# Reading a minibinder interface, one mutant at a time

The target is L-malyl-CoA/beta-methylmalyl-CoA lyase from unclassified Alphaproteobacteria, possibly just one domain of it.

Target sequence: MSFFNVKQTKTRLNRSELAVPGSSPDFFEKAAKSNTDVIFLDLEDSVAPDDKEKARTNIIKALNEINFGNKVISVRINGLDTHYMYRDVVDILEQGGERLDLIMIPKVGTDKDVYAVDMLVTQIEDKIKKKKK

Starting minibinder: RVQLAAGSDNANMAIRTFRFDVDVDRVDVTADAPAGVDAVAFAIRRGGIVIVLVFFDADSDAEVDVTVRFSNDDDEAEVDLVVSKDGDHHHHHH

Here is the predicted structure of the unmutated complex.
């Protein structure tokens, strides 16, 4: 067995080329069929404030209903300075977390910001594990 | 299980995908950035695929050295990447 036959597919520098606004669910299926390896579903700057709750619902539906194959699925949540953040984390993990691979936290100012989200994720995932048993 | 990534609004992102015909049990990723540049790198394993994501905060022409190490019980491999704001600039490693 050998790793020296590794086949590398691509490198990308521009996050915006891979992102789909959560408020534009018509593009989710198209993204799933694309040749990209990572999909970024956005709740943050690409989504108007009035659309952020609907975008959350759209993303949850996609995580449960669309076949994304072997792609990595990421969600960029709203920042810790907003009232959307905790609901973004709780609802998406509880209702779509089985498929989700990555949460992107925008506008992080300190390591404590990451800690806050990590604590929420840990608690939610522990709760989900208990319910399955 | 769910991974967390933190970034500023200025963050650049590089994505490299590696495909193996064998299982990969462990992936170790290290990023070495110039002074004044924050960088984080991590890997997600899915099936026979390893996806490495590198986030870095670069003003202009900063280059981040990334080392990716793959292993299982039988073998190991290492790939060195140079990541910059220009995606085409570092595609020569594939």
């Amino acid at each position: 067995m050998s790793f020296f036959n590794v086949k590398q597919t691509k490198t990308r520098l521009n996050r915006s080329e891979l992102a789909v606004p959560g408020s534009s669910p018509d593009f989710f299926e198209k993204a799933a069929k694309s040749n990209t390896d990572v999909i970024f579903l956005d709740l943050e700057d690409s989504v108007a404030p009035d659309d952020k709750e609907k975008a959350r619902t759209n993303i949850i539906k996609a995580l449960n209903e669309i076949n994304f194959g072997n792609k990595v699925i990421s969600v960029r949540i709203n920042g810790l300075d907003t009232h959307y953040m905790y609901r973004d984390v709780v609802d998406i993990l509880e209702q779509g977390g089985e498929r989700l691979d990555l949460i992107m936290i925008p506008k992080v100012g300190t390591d404590k910001d990451v800690y806050a989200v990590d604590m929420l994720v840990t608690q939610i995932e522990d709760k989900i594990k208990k319910k399955k048993k | 299980r769910v991974q967390l990534a933190a970034g500023s609004d200025n963050a650049n992102m590089a994505i490299r995908t590696f495909r193996f015909d064998v299982d990969v049990d462990r992936v170790d990723v290290t990023a070495d950035a110039p002074a004044g540049v924050d960088a984080v790198a991590f890997a997600i394993r899915r099936g026979g695929i390893v996806i490495v994501l590198v986030f870095f905060d670069a003003d202009s022409d900063a280059e981040v050295d990334v080392t990716v190490r793959f292993s299982n019980d039988d073998d190991e491999a290492e790939v060195d990447l140079v990541v910059s704001k220009d995606g085409d600039h570092h595609h020569h490693h594939h």

Every structure here, and the effect of every sequence change, is a computed prediction rather than a measurement.

## 1. G7→Q and I15→L

Problem: Would G7→Q with I15→L help or hurt the binder's interaction with the target?

Solution: Help, the prediction says. Binder G7, in the first strand, offers only backbone hydrogen bonds to target I105 and K107. Glutamine keeps these, adds one to V108, and uses its side chain to lie against target M104 and hydrogen-bond to R76. In the second strand, L15 retains isoleucine's contacts with target V38 and F40 but loses a backbone bond to R12.

Glutamine looks the likelier contributor, though this pair cannot separate the two. The mutant becomes the parent, the design on which further replacements are made.

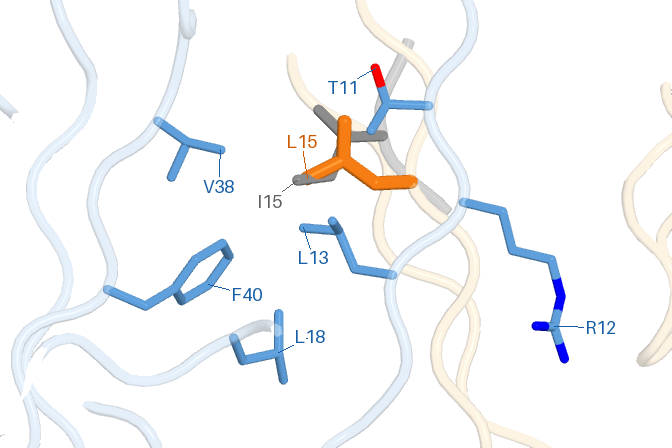
I15→L near target T11, R12, V38 and F40, with the old side chain gray, the new one orange and target residues blue. Only one of the repeated predictions is pictured each time, with dashes for its possible hydrogen bonds; only those that persist from model to model count as bonds in the text.

## 2. S8→R

Problem: Explain what S8→R does to binding.

Solution: It enhances predicted binding. In the first strand, serine only grazes target K107 and V108, and arginine only grazes V108, so local contacts do not explain the gain. Elsewhere, binder R1 gains a backbone hydrogen bond to target E125. R8 is carried forward.

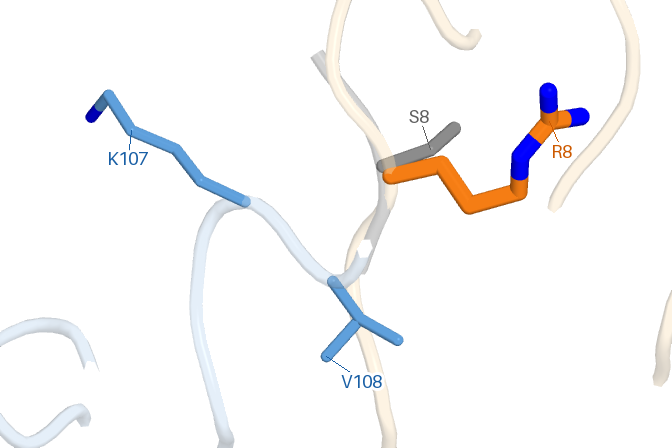
S8→R beside target K107 and V108.

## 3. A39→H

Problem: How does A39→H affect the thermodynamic favourability of binding?

Solution: It is essentially unaffected in the prediction. Neither alanine nor histidine at this fourth-strand position makes a lasting target contact, which probably explains the indifference. The parent stays.

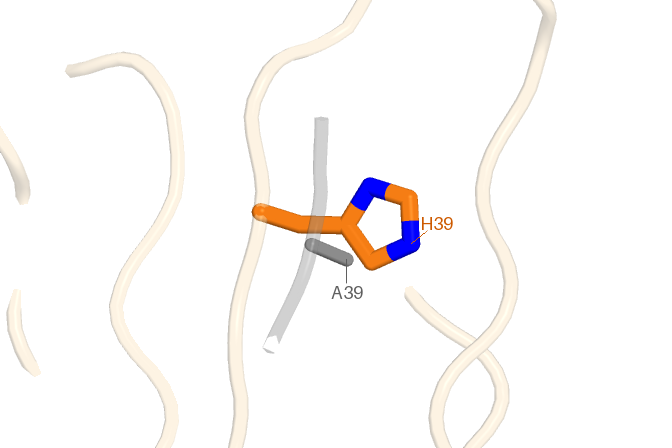
A39→H, with no target residue close enough to be drawn.

## 4. L4→R and A5→G

Problem: If the L4→R, A5→G mutant were made, would it lose grip on the target?

Solution: Yes, its grip is expected to loosen. In the first strand, binder L4 rests against target I103, V117 and D118. Arginine trades these for a salt bridge to D118, a hydrogen bond to T122 and contact with V121. G5 keeps the backbone bonds to target I103 and I105 but lacks the methyl group that touched L102 and M104, and the binder shifts.

The new polar contacts apparently cannot repay the lost hydrophobic ones, though either replacement could be responsible. Both are dropped.

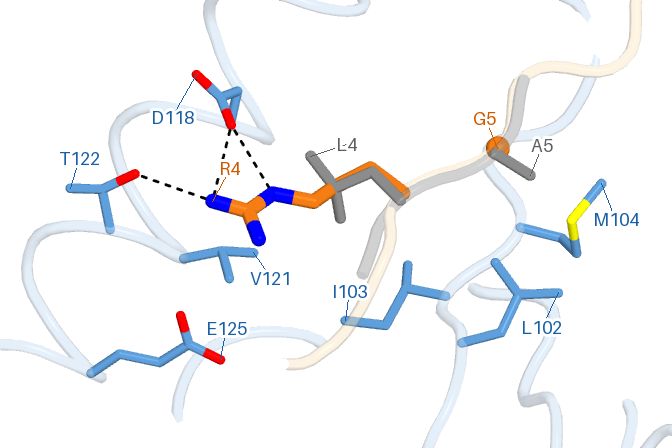
L4→R and A5→G among target L102, I103, M104, D118, V121 and T122.

## 5. T17→I

Problem: What is the predicted binding consequence of T17→I?

Solution: Improvement. Binder T17, in the second strand, touches target D37 and shares a backbone hydrogen bond with T9. Isoleucine instead meets target E17 and V38, where its larger nonpolar side chain plausibly suits the valine.

The binder also repositions: its R8 forms a salt bridge with target D111, and its D9 a backbone bond with target V108. The benefit may therefore be spread across the interface. I17 joins the parent.

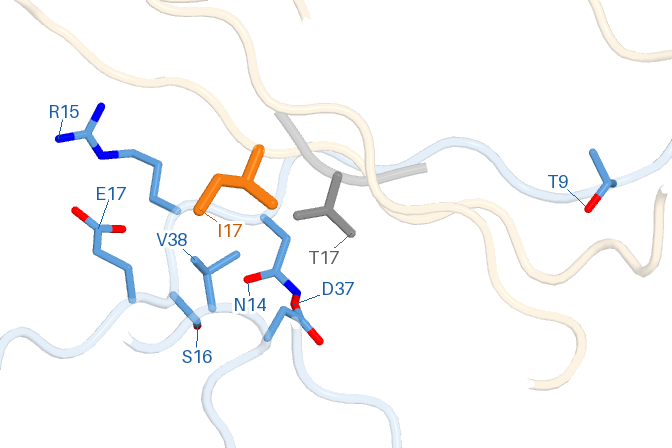
T17→I near target T9, E17, D37 and V38.

## 6. D75→S and A77→S

Problem: Would D75→S with A77→S help or hurt the interaction?

Solution: Neither, really, as modelled. Binder loop residue D75 lies against target F3, whereas serine just brushes M1 and S2. Position 77, in the seventh strand, goes from no stable contact to a glancing one with target V6. The salt bridge from binder R8 to target D111 disappears without evident cost, suggesting it is dispensable. The parent is unchanged.

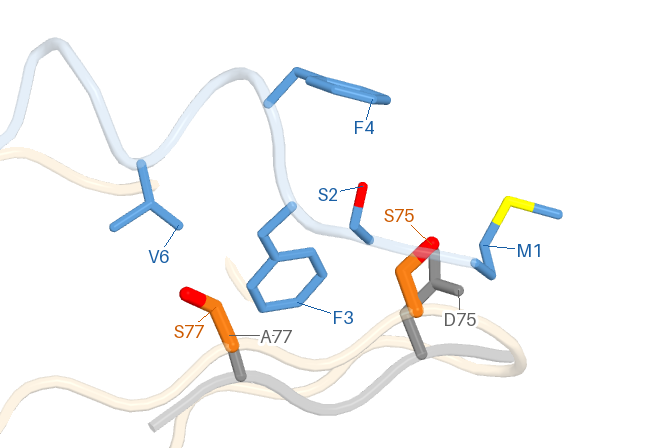
D75→S and A77→S near target M1, S2, F3 and V6.

## 7. G47→Q and N72→W

Problem: Explain what G47→Q with N72→W does to binding.

Solution: It severely impairs predicted binding. Both are binder loop positions: G47 skims target N70, and N72 has no consistent partner. The mutant cannot be placed reliably on the target, so there are no new contacts to interpret. Losing glycine's flexibility or adding tryptophan's bulk might upset a loop, but that is conjecture. Neither is kept.

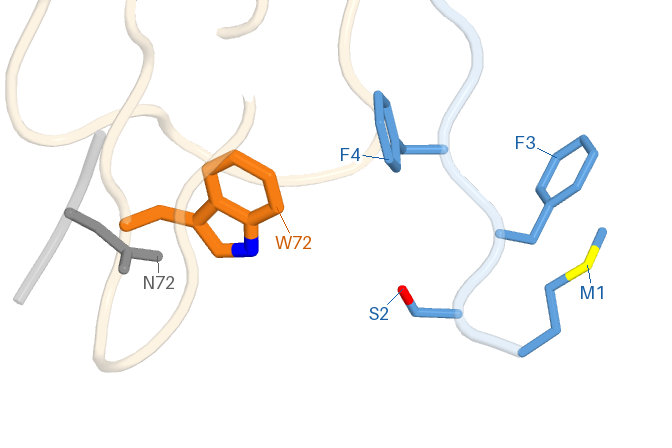
N72→W with target M1, S2, F3 and F4.

## 8. F55→W

Problem: How does F55→W affect the thermodynamic favourability of binding?

Solution: It goes down sharply in the prediction. Binder F55, in the fifth strand, sits against target F40 and M104, a nonpolar patch well suited to a phenyl ring. Tryptophan retains only M104, and the binder also loses its contacts from R8, D9 and I17 to target D111, V108 and V38, respectively. The larger ring seems to fit poorly in this particular parent, so F55 stays.

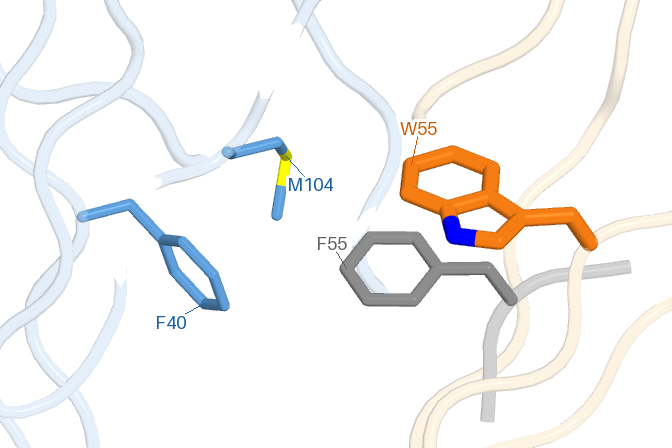
F55→W beside target F40 and M104.

## 9. G47→A and F70→Y

Problem: Would a G47→A, F70→Y mutant lose grip on the target?

Solution: Yes, a looser grip is predicted. Binder F70, in the sixth strand, contacts target V6, while tyrosine loses this and merely approaches T9. Alanine at 47 skims target N70 as glycine did, and neighbouring binder R46 gains hydrogen bonds to the backbone of target N70 and K71.

The lost hydrophobic contact is one possible cause. However, both mutants that replace G47 fare badly, so the loop may matter too. The parent stands.

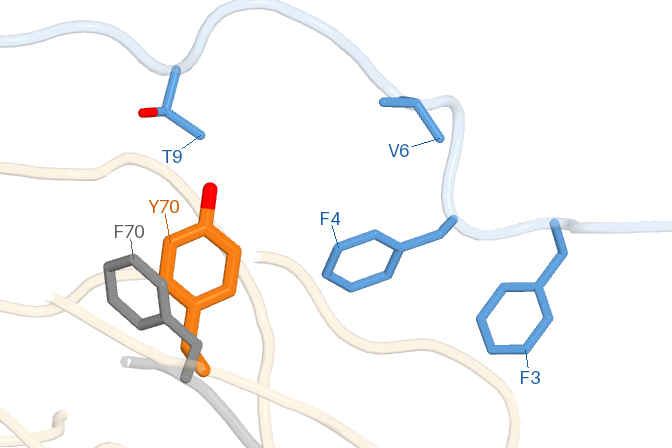
F70→Y near target F3, F4, V6 and T9.

## 10. Q7→I

Problem: Describe the expected binding consequence of Q7→I.

Solution: Decline. Isoleucine preserves the M104 contact and the backbone bonds to target I105, K107 and V108, but its hydrocarbon side chain cannot hydrogen-bond to target R76. The salt bridge from binder R8 to target D111 also goes. This single replacement suggests that glutamine's polar tip matters, and Q7 is retained.

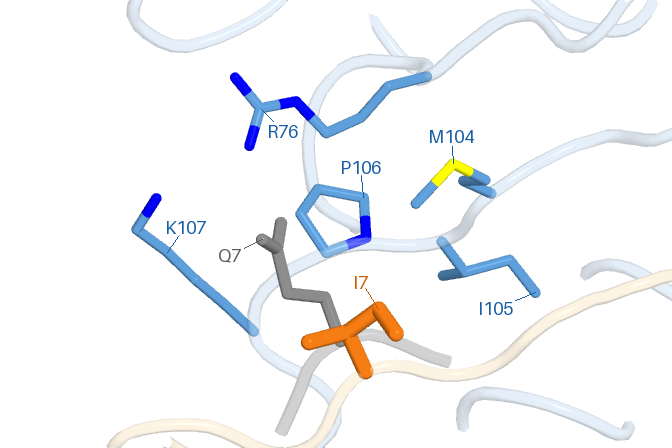
Q7→I with target R76, M104, I105 and K107.

## 11. D9→M

Problem: Would D9→M help or hurt the interaction?

Solution: Neither, by the prediction. In the loop after the binder's first strand, both residues lie against target K107 and share a backbone hydrogen bond with V108. Aspartate's charge appears unnecessary despite the neighbouring lysine. The mutant is not adopted.

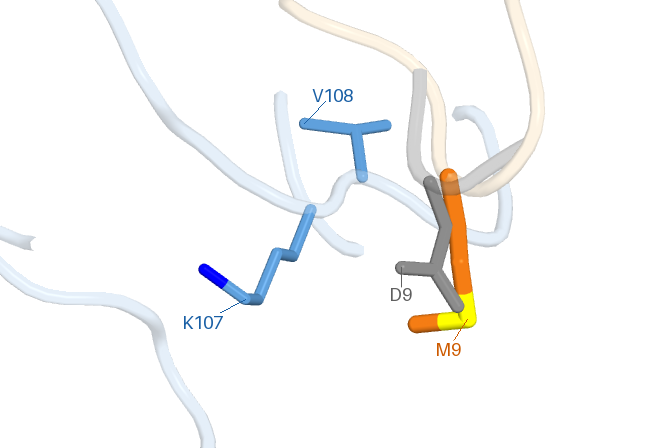
D9→M beside target K107 and V108.

## 12. A5→D

Problem: Explain what A5→D does to binding.

Solution: It greatly impairs modelled binding. Aspartate keeps the backbone bonds to target I103 and I105 but loses alanine's contacts with L102 and M104. The binder shifts, and its Q7 loses backbone bonds to target K107 and V108.

A carboxylate is probably costly against this greasy surface. Glycine, in mutant 4, lost the same side-chain contacts, so both results fit a preference for a small nonpolar group. A5 stays.

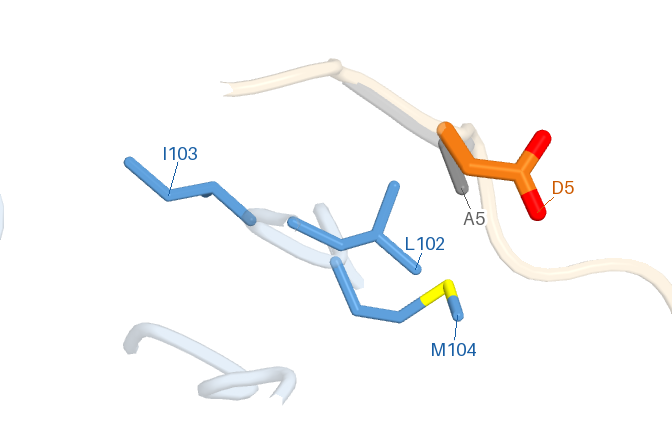
A5→D against target L102, I103 and M104.

## 13. D75→L

Problem: How does D75→L affect the thermodynamic favourability of binding?

Solution: It is predicted to fall steeply. Leucine loses aspartate's contact with target F3 and finds no regular partner. The binder moves, and its R8, D9 and F42 let go of target D111, V108 and L102, respectively.

Serine also gave up F3 in mutant 6 without harm, so that loss alone is an unlikely explanation. This loop may simply prefer a small polar residue. D75 remains.

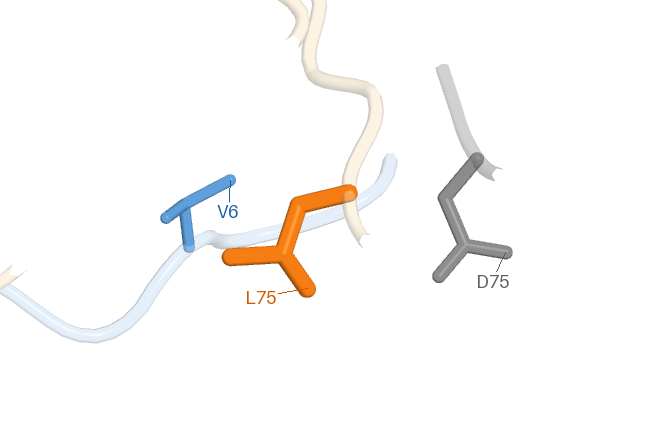
D75→L near target V6, with the old binder laid onto the new pose.

## 14. Q3→M and N72→M

Problem: If the Q3→M, N72→M mutant were made, would it lose grip on the target?

Solution: Yes, its predicted grip loosens greatly. In the first strand, M3 makes the same backbone bonds to target D101 and I103 as glutamine, and position 72 stays without a firm contact. Yet the binder shifts, breaking the bonds from its Q7, R8 and D9 to target R76, D111 and V108.

Local contacts do not explain this. Both mutants that replace N72 do very poorly, but neither isolates it. The pair is discarded.

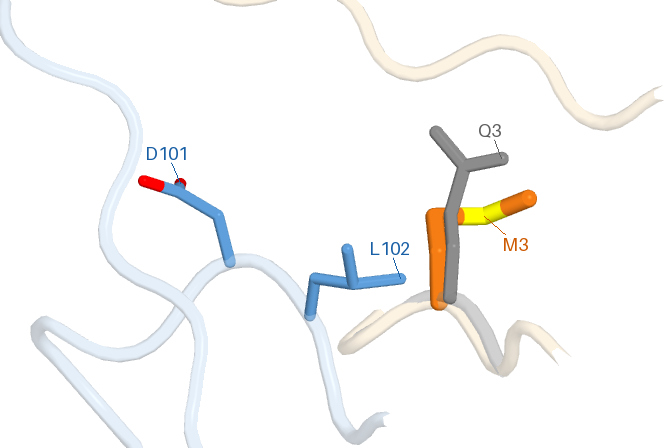
Q3→M beside target D101 and L102.

## 15. Q3→K and D9→L

Problem: What is the computed binding consequence of Q3→K with D9→L?

Solution: Improvement. K3 keeps the backbone bonds to target D101 and I103 and adds contact with L102, plausibly through lysine's long hydrocarbon stem. L9 reproduces aspartate's contacts with target K107 and V108. Elsewhere, binder V2 reaches target D101, binder L53 reaches target V72, and binder R46 bonds to the backbone of target K71.

Methionine at 9 was neutral, which hints at lysine as the contributor, but leucine is never tested alone. Both enter the parent.

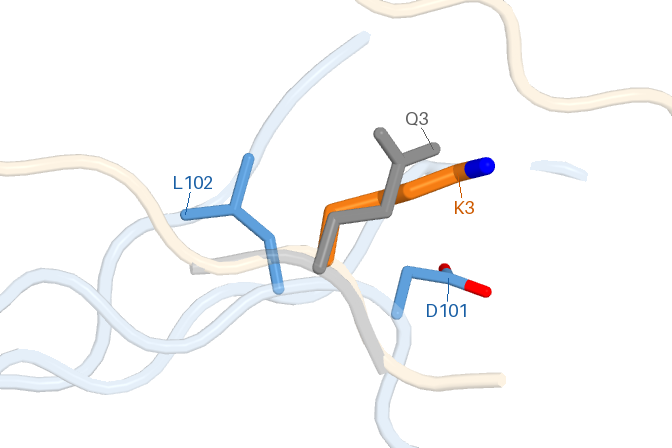
Q3→K beside target D101 and L102.

## 16. D21→E

Problem: Would D21→E help or hurt the interaction?

Solution: Neither, really, in the prediction. In the binder's second strand, aspartate brushes target T9 and K10, and glutamate brushes N5. The same charge with a little more reach seems to matter little at such a marginal contact. The parent stays.

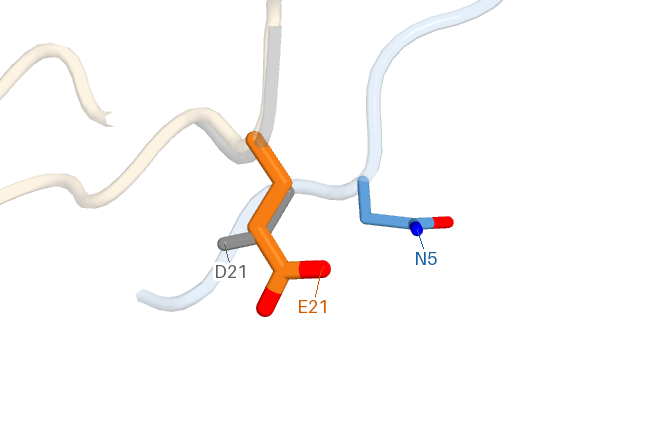
D21→E near target N5, with the old binder laid onto the new pose.

## 17. D21→E and F55→W

Problem: Explain what D21→E with F55→W does to binding.

Solution: It leaves predicted binding about unchanged. E21 now touches target T9 and shares a backbone hydrogen bond with K7. W55 keeps phenylalanine's contacts with target F40 and M104 and adds L102.

In mutant 8, tryptophan lost F40 and did far worse, so its fit seems to depend on context. E21, the newer parent's K3 and L9, or a combination could account for the difference. The pair is not carried forward.

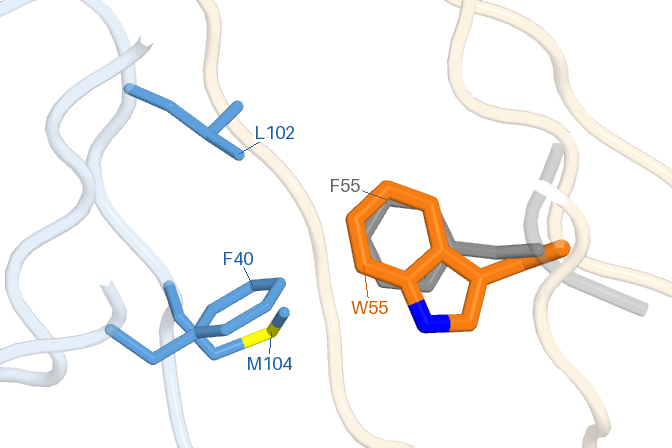
F55→W among target F40, L102 and M104.

## What this target wants

The best design is mutant 15, carrying Q3→K, G7→Q, S8→R, D9→L, I15→L and T17→I. It is predicted to bind far better than the start, with a confidently modelled interface.

Final sequence: RVKLAAQRLNANMALRIFRFDVDVDRVDVTADAPAGVDAVAFAIRRGGIVIVLVFFDADSDAEVDVTVRFSNDDDEAEVDLVVSKDGDHHHHHH

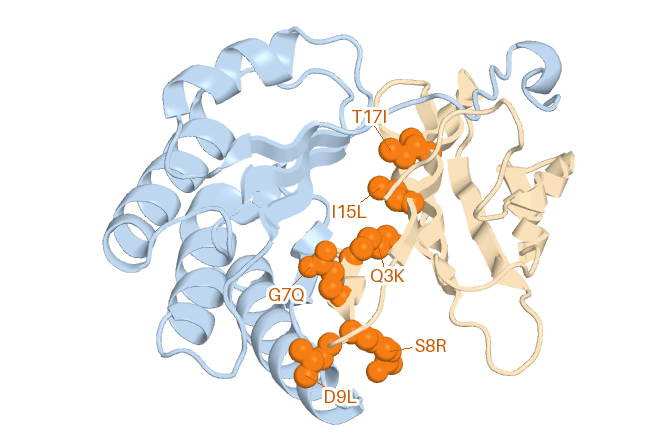
The final complex, with the target pale blue, the binder pale orange and side chains that differ from the start as orange spheres.

The predictions favor a first binder strand and adjoining loop whose backbone, at positions 3, 5, 7 and 9, pairs with the target between D101 and V108. Along it, they favor hydrophobic L4 against target I103 and V117, small nonpolar A5 against L102 and M104, and Q7 with a polar tip for R76. R8 helps for unclear reasons. K3 and L9 are favored as a pair, although position 9 also accepts aspartate or methionine.

On the other strands, the favored contacts are largely hydrophobic: binder L15 and I17 by target F40 and V38, F55 on F40 and M104, and F70 on V6. Salt bridges from binder R19 to target D37 and from R46 to D101 appear in the final model but are untested.

The predictions argue against aspartate at 5, isoleucine at 7, leucine at 75 and the R4/G5 pair. Tryptophan at 55 is neutral at best. Binder G47, F70 and N72 are safest left alone, though the evidence there comes only from paired replacements.